The target is the CRISPR-associated endoribonuclease Cas2 from Cutibacterium.

Target sequence: MSRQPDEMAYLIAYDIVDDRRRDMVAKVLGGYGNRVQYSVFIVVCTKAALLRLRRKLTGVIDCEEDSILVALLGPDGGADLSVDWIGRSRRVFDDAPVIV

Starting minibinder: SSAIDRAIEAVRRARTPEERAEAIVRLMREAAGSRDREAVRRALRFLASALRGAGPEVMRALMFIIYQETDSPRVRAYIRRNYLQ

Computed backbone of the complex, before any changes:
């Protein structure tokens, strides 16, 4: 096992309406990381690889119906870019506080 | 109430980093298995906030659980290096 320079860990969780698209998303993510749960993956990759992954996912989903959460886990806890959305939930989830 | 809503409440009530990390994993499981799209959206919204606000102790506990559950040598090696000794 090896660590690449500038790799970070991301949690990617998704809600995909269509079964076919859901399987495609899982297949794409399987090439980058490992499933933790049915629709939750942990991906270890560089920022450049994450950008490529985002482009692939955007091409697979229906942005009006589907949502993908991308959360930076570390090691850098980043500021406003630590949580990002692809698809329907992008603007709805932006900066809304939740008491935890 | 739904299983997702109960899982969200468990995260809120958690008193230790270990309890919170376990509750977060449980919430992820419930969201992954649910066909209730509105509940899943609530779960994802809550997860985003919980992860954004998680401190080092919660993140370490969460990564330890993932370390035990993943079969990815790459993910396991990353977690060991950055979160475990």
């Amino acid at each position: 096992m090896s660590r690449q320079p500038d790799e970070m860990a991301y949690l990617i969780a998704y809600d995909i309406v269509d079964d076919r698209r859901r399987d495609m998303v899982a297949k794409v993510l399987g090439g980058y990381g490992n499933r933790v749960q049915y629709s939750v993956f942990i991906v270890v990759c560089t920022k450049a690889a994450l950008l490529r992954l985002r482009r692939k996912l955007t091409g697979v989903i229906d942005c009006e119906e589907d949502s993908i959460l991308v959360a930076l886990l570390g090691p850098d806890g980043g500021a406003d870019l630590s949580v990002d959305w692809i698809g329907r939930s992008r603007r709805v989830f932006d900066d809304a506080p939740v008491i935890v | 109430s739904s299983a997702i809503d109960r899982a969200i409440e468990a995260v809120r009530r958690a008193r230790t980093p270990e309890e919170r990390a376990e509750a977060i994993v449980r919430l992820m499981r419930e969201a992954a298995g649910s066909r209730d799209r509105e509940a899943v959206r609530r779960a994802l919204r809550f997860l985003a906030s919980a992860l954004r606000g998680a401190g080092p102790e919660v993140m370490r506990a969460l990564m330890f659980i993932i370390y035990q559950e993943t079969d990815s040598p790459r993910v396991r090696a990353y977690i060991r290096r950055n979160y475990l000794q």

All structures and effects here are computed predictions, with no laboratory measurement behind them.

The first variant, p.Ser49Ile + p.Arg74Tyr, takes the starting design as its parent, meaning the best design so far. Binder Ser49 touches target Val98, while Arg74 forms a salt bridge with target Glu7 and a hydrogen bond to the Val44 backbone. Predicted binding is greatly reduced. No reliable binding geometry emerges, so blaming the loss of arginine's polar contacts is only an inference.

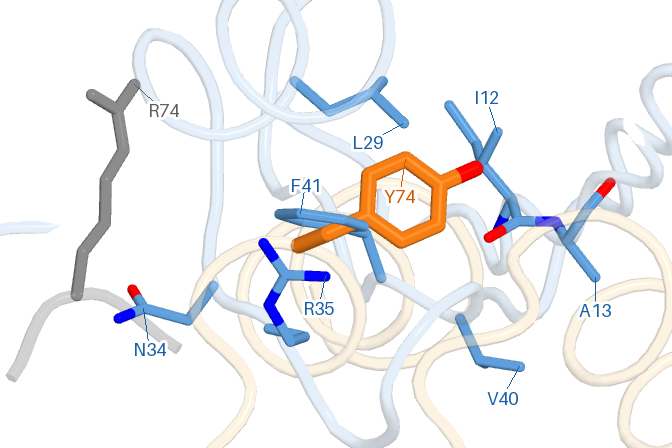
The p.Arg74Tyr change is overlaid on the parent's pose, with the old side chain gray, the new one orange and target residues, including Asn34 and Phe41, blue. Dashes in these pictures mark polar contacts in a single prediction; some don't hold up in repeat predictions, and the text doesn't count them.

In p.Arg37Phe + p.Arg41Asn + p.Arg81Glu, the first arginine pairs with target Asp15, and the others lie near target Arg88 and Arg3, respectively. The variant comes out far behind in the prediction. Its placement is uncertain, but losing the salt bridge may outweigh any relief of charge repulsion.

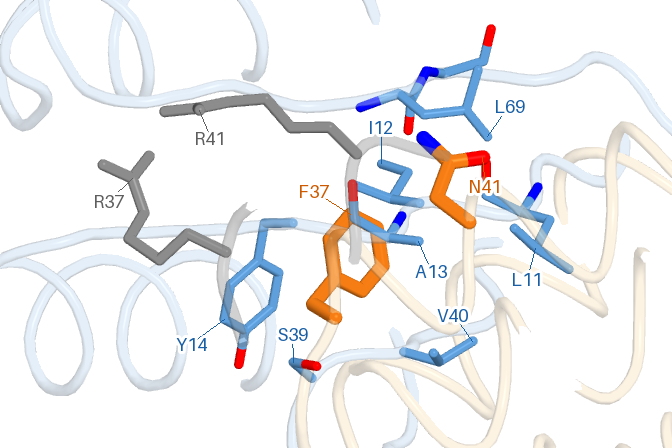
Overlaid on the parent's pose, p.Arg37Phe + p.Arg41Asn appears with target Tyr14, Ser39 and Leu69.

The pair p.Arg41Lys + p.Glu69Asn replaces the arginine beside target Arg88 and a glutamate grazing target Gln37. By the model, this variant is much less likely to bind. It finds no convincing placement, and the parent's contacts do not explain why.

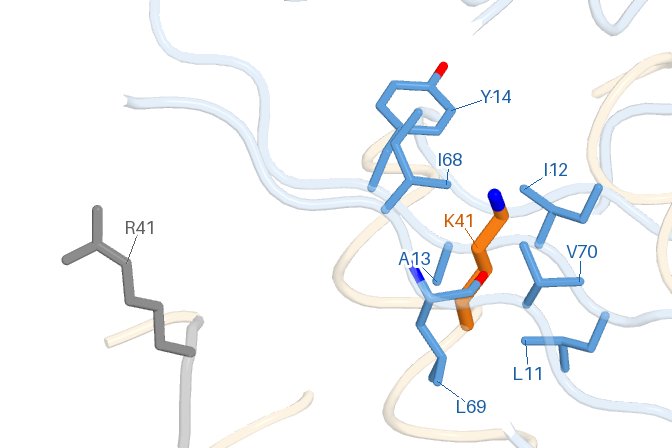
An overlay on the parent's pose shows p.Arg41Lys with target Ala13, Tyr14 and Leu69.

With p.Arg41Lys + p.Met59Pro, the same lysine accompanies replacement of a methionine resting on target Leu73. The combination is computed to be highly unfavorable, leaving no dependable contacts. Proline may disrupt the binder's fourth helix, though its effect cannot be separated from lysine's.

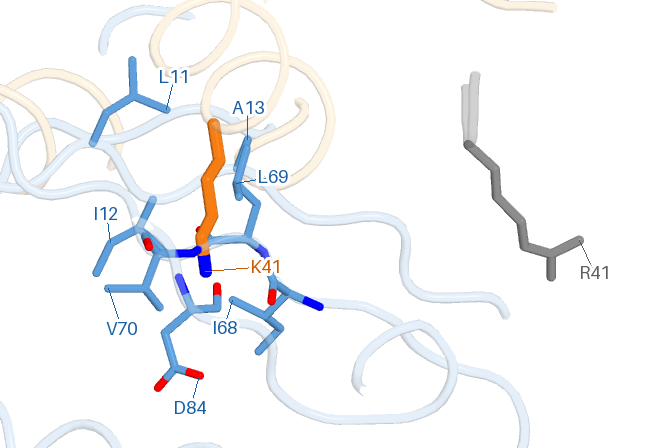
Here p.Arg41Lys is laid onto the parent's pose, with target Leu11, Leu69 and Asp84.

Variant p.Arg37Glu + p.Arg41Lys + p.Arg81Asn revisits the arginines near target Asp15, Arg88 and Arg3. It is predicted to weaken binding severely. The geometry is unresolved, but Glu37 would plausibly repel the aspartate that arginine attracts.

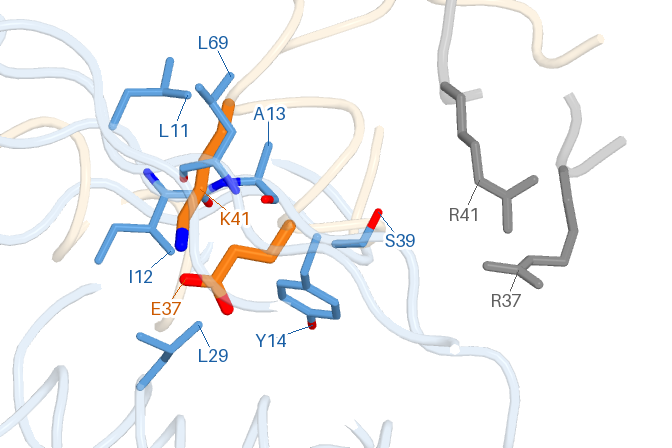
Target Ala13, Tyr14 and Ser39 accompany p.Arg37Glu + p.Arg41Lys, superimposed on the parent's pose.

In p.Ala32Gly + p.Arg41Gln + p.Tyr78Phe, the alanine touches target Tyr38 and the arginine target Arg88. The tyrosine, in the fifth helix, lies against target Met8, Ala9, Val44 and Pro75 and hydrogen-bonds to the Gly74 backbone. Predicted binding is improved, and this variant becomes the parent. Gln41 hydrogen-bonds to target Asp15 and Arg90, Gly32 makes only faint contact, and Phe78 keeps the ring's packing without the hydrogen bond. Trading repulsion for hydrogen bonds at 41 may help, although no change is isolated.

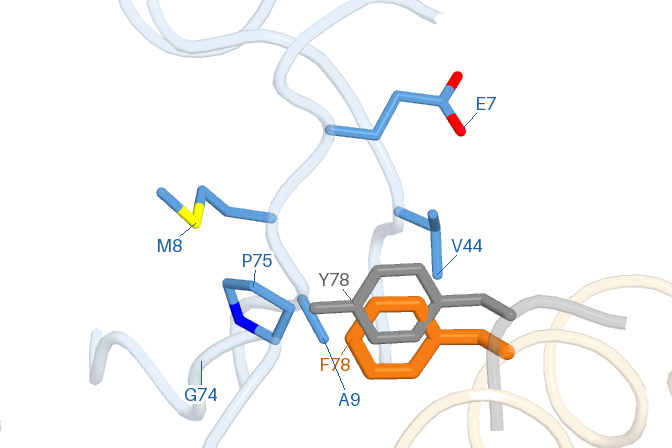
The p.Tyr78Phe change is shown among target Met8, Ala9, Val44 and Pro75.

In the second helix, p.Met28Ile + p.Arg29Phe replaces a methionine against target Leu11 and Val40 and an arginine just reaching target Gln37. The pair comes out ahead in the prediction and is carried forward. Ile28 keeps methionine's partners, Phe29 lies against target Val36 and Gln37, and the binder's Gly32 backbone now hydrogen-bonds to target Ser39. The helix probably seats more closely.

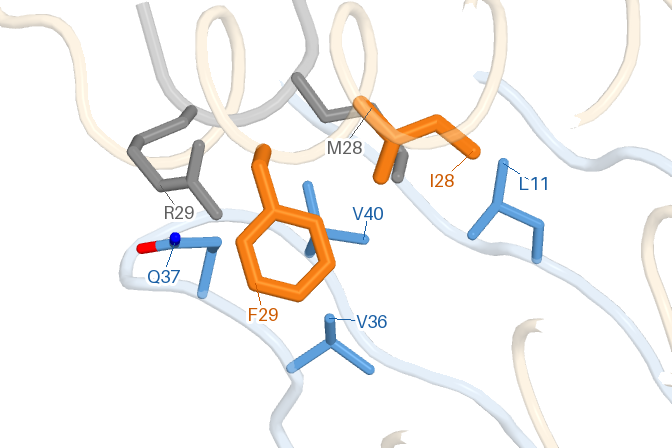
Target Leu11, Val36, Gln37 and Val40 are drawn around p.Met28Ile + p.Arg29Phe.

Variant p.Leu51Met + p.Met59Ile + p.Ser72Leu alters a loosely engaged leucine, a methionine covering target Leu73, Gly77 and Gly78, and a loop serine against target Asn34. It is less likely to bind, by the model. Met51 reaches target Ala71 and Leu72 retains serine's partner, but Ile59 only brushes target Leu73. The branched side chain may lack methionine's reach.

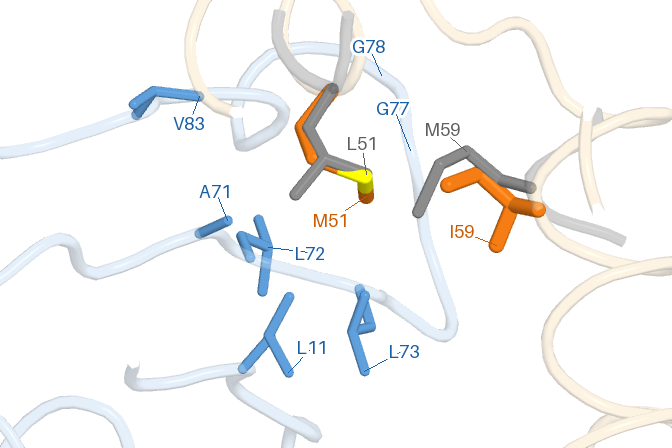
The changes p.Leu51Met + p.Met59Ile appear with target Ala71, Leu73 and Gly78.

The set p.Arg37Val + p.Leu44Met + p.Met59Lys involves the salt bridge to target Asp15, a leucine on target Ala13, Tyr14 and Trp85, and that same methionine. Predicted binding falls sharply. The binder shifts and loses its hydrogen bonds to target Ser39. Met44 adds contact with target Asp15, but Val37 has no stable partner and Lys59 hardly engages, suggesting that these two cause the damage.

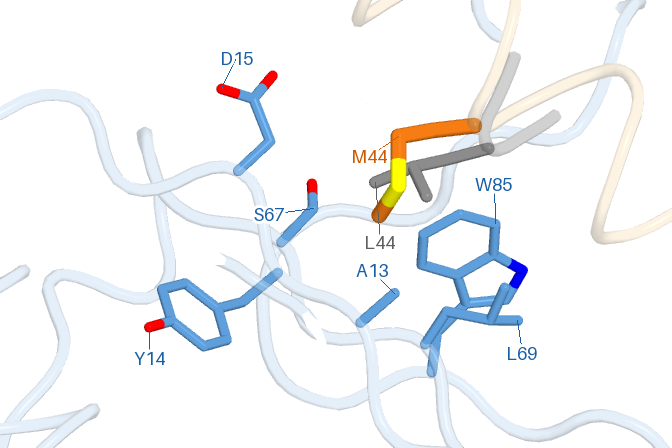
The p.Leu44Met change is drawn with target Ala13, Tyr14, Asp15 and Trp85.

In p.Phe29Arg + p.Gln41Arg + p.Phe78Trp, the outgoing residues respectively touch target Val36 and Gln37, hydrogen-bond to target Asp15, and cover the patch around target Met8. The result is computed to be unfavorable. Arg29 still touches target Gln37, Arg41 forms a salt bridge with target Asp15, and Trp78 adds a hydrogen bond to the target's Glu7 backbone. Binder Arg52, however, loses its bond to the target's Asp80 backbone. These mixed contacts offer no clear cause.

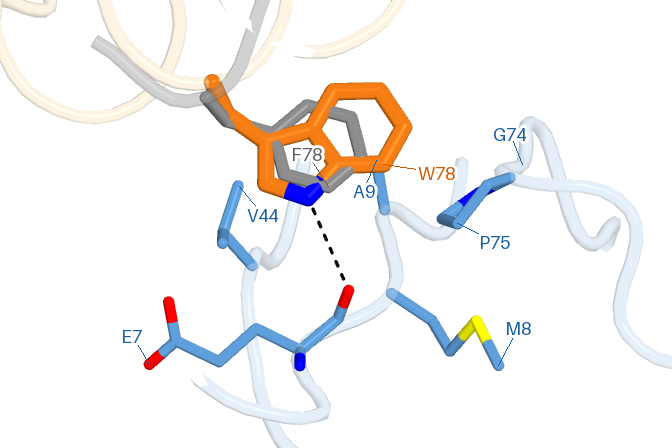
Target Glu7, Met8, Val44 and Pro75 frame p.Phe78Trp.

Variant p.Gly33Ala + p.Val40Lys + p.Val75Ile changes a glycine skimming target Gln37 and valines against target Asp15 and Ile42. It is predicted to strengthen binding and becomes the parent. Ala33 rests on target Gln37, although binder Phe29 loses its packing. Lys40 stays against target Asp15 and hydrogen-bonds to target Ser39, while Ile75 spans target Asn34 and Ile42. Fuller packing and a positive charge beside the aspartate may both contribute.

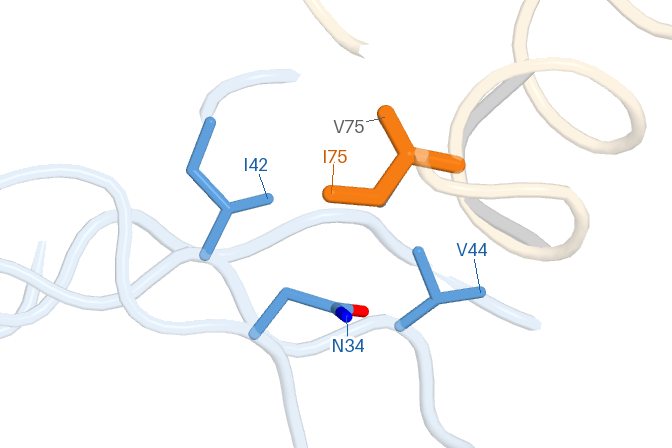
The p.Val75Ile change appears beside target Asn34, Ile42 and Val44.

With p.Lys40Asn + p.Gly53Tyr + p.Ala54Gly, that lysine is exchanged along with two third-helix residues that scarcely meet target Gly78. The variant comes out behind in the prediction. Asn40 lacks the bond to target Ser39, and neither Tyr53 nor Gly54 gains a firm contact. Asparagine is probably too short to substitute for lysine.

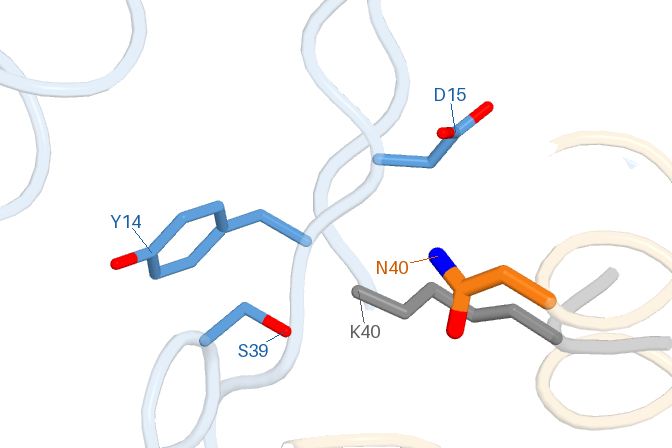
Target Tyr14, Asp15 and Ser39 are shown with p.Lys40Asn.

The set p.Ser34Glu + p.Lys40Leu + p.Arg52Glu replaces an unengaged loop serine, the same lysine, and an arginine that lies on target Asp80 and Val83 and shares a backbone hydrogen bond with target Ala79. Predicted binding is reduced. Glu34 remains unengaged, Leu40 cannot bond to target Ser39, and Glu52 retains only target Val83, perhaps because the nearby aspartate repels it.

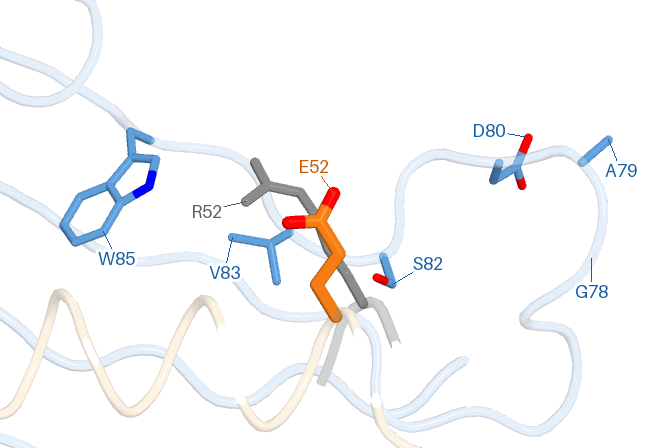
The p.Arg52Glu change is drawn with target Ala79, Asp80 and Val83.

In p.Leu44Met + p.Arg52Met, the same arginine changes together with the leucine on target Trp85. Predicted binding is essentially unchanged, and the parent stays. Met44 adds target Ala13, Tyr14 and Asp15 without evident benefit. Met52 preserves arginine's contacts and adds a backbone bond to target Asp80, suggesting that a long, flexible chain matters more here than positive charge.

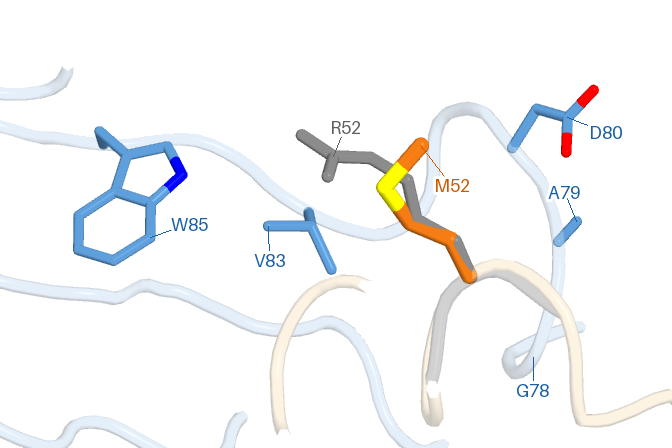
Target Ala79, Asp80, Val83 and Trp85 surround p.Arg52Met.

The pair p.Ala33Gly + p.Arg52Phe removes the methyl group on target Gln37 and the arginine along target Asp80 and Val83. By the model, binding becomes less likely. Gly33 makes little contact, Phe52 keeps only target Val83, and binder Gly55 loses its backbone bond to target Gly78. A rigid ring may fit this target loop poorly.

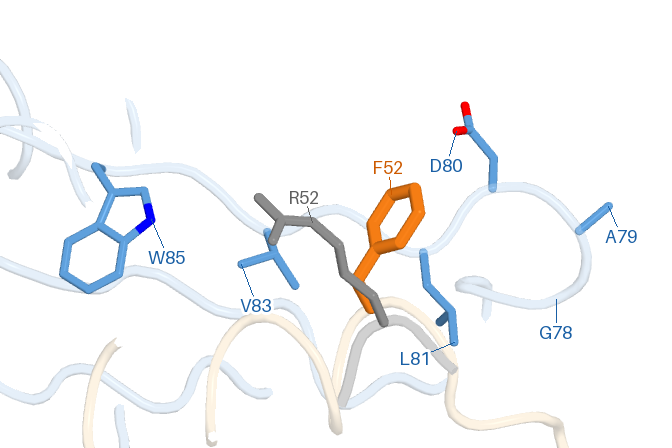
The p.Arg52Phe change appears with target Gly78, Asp80 and Val83.

Variant p.Gly32Ala + p.Ala48Val + p.Arg52Val alters the glycine bonded to target Ser39, an alanine on target Leu69 and Trp85, and again the arginine beside target Asp80. It is computed to be strongly unfavorable. Ala32 loses the glycine's hydrogen bonds, Val48 adds target Val83, and Val52 trades arginine's partners for target Leu81. Added bulk and branching may keep the two backbones apart.

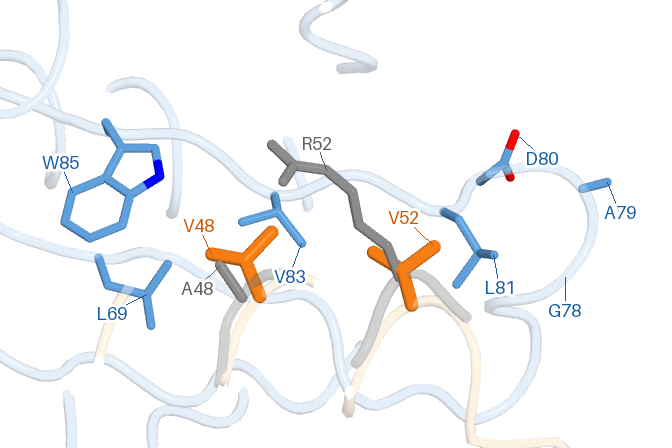
Target Leu69, Leu81, Val83 and Trp85 accompany p.Ala48Val + p.Arg52Val.

In p.Leu44Lys + p.Arg45Glu + p.Ile75Val, the leucine rests on target Trp85, the arginine grazes it, and the isoleucine spans target Asn34 and Ile42. This variant falls far behind in the prediction. Glu45 meets the tryptophan, Val75 loses target Asn34, and Lys44 hydrogen-bonds to target Ser67, as does binder Gln41, which leaves target Asp15. Placing lysine's charge among target Ala13, Leu69 and Trp85 may cost more than the new bonds return.

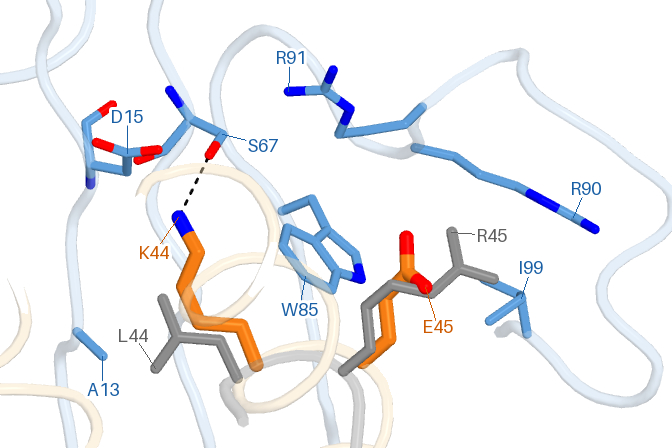
The changes p.Leu44Lys + p.Arg45Glu are shown with target Ala13, Asp15, Ser67 and Trp85.

The best design carries p.Met28Ile + p.Arg29Phe + p.Ala32Gly + p.Gly33Ala + p.Val40Lys + p.Arg41Gln + p.Val75Ile + p.Tyr78Phe and is predicted to be far more likely to bind than the start.

Final sequence: SSAIDRAIEAVRRARTPEERAEAIVRLIFEAGASRDREAKQRALRFLASALRGAGPEVMRALMFIIYQETDSPRIRAFIRRNYLQ

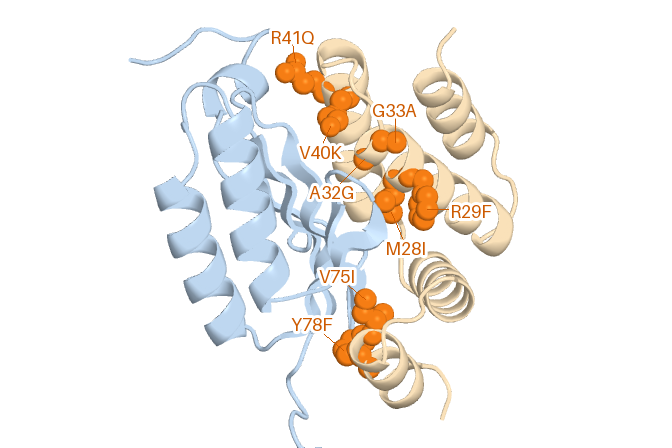
The whole final complex shows the target in pale blue and the binder in pale orange, with side chains that differ from the start as orange spheres.

The predictions favor a binder that meets target Asp15 with positive and hydrogen-bonding side chains, here Arg37, Lys40 and Gln41, and pairs target Glu7 with Arg74 and Arg81. Along the target's strands they favor nonpolar packing from binder Ile28, Leu44, Leu47, Ala48, Met59, Met63, Ile66, Ile75 and Phe78. Backbone bonding to the target's loops appears best served by glycine at binder position 32, with alanine beside it, and a long, flexible arginine or methionine at 52. Methionine also seems tolerated at 44.

Because the changes come in groups, each preference remains an inference. On that footing, the predictions disfavor removing the binder's arginines at 37 or 74, enlarging Gly32, shortening Lys40, putting lysine at 44, using acidic, aromatic or branched residues at 52, and replacing Met59 with proline, isoleucine or lysine.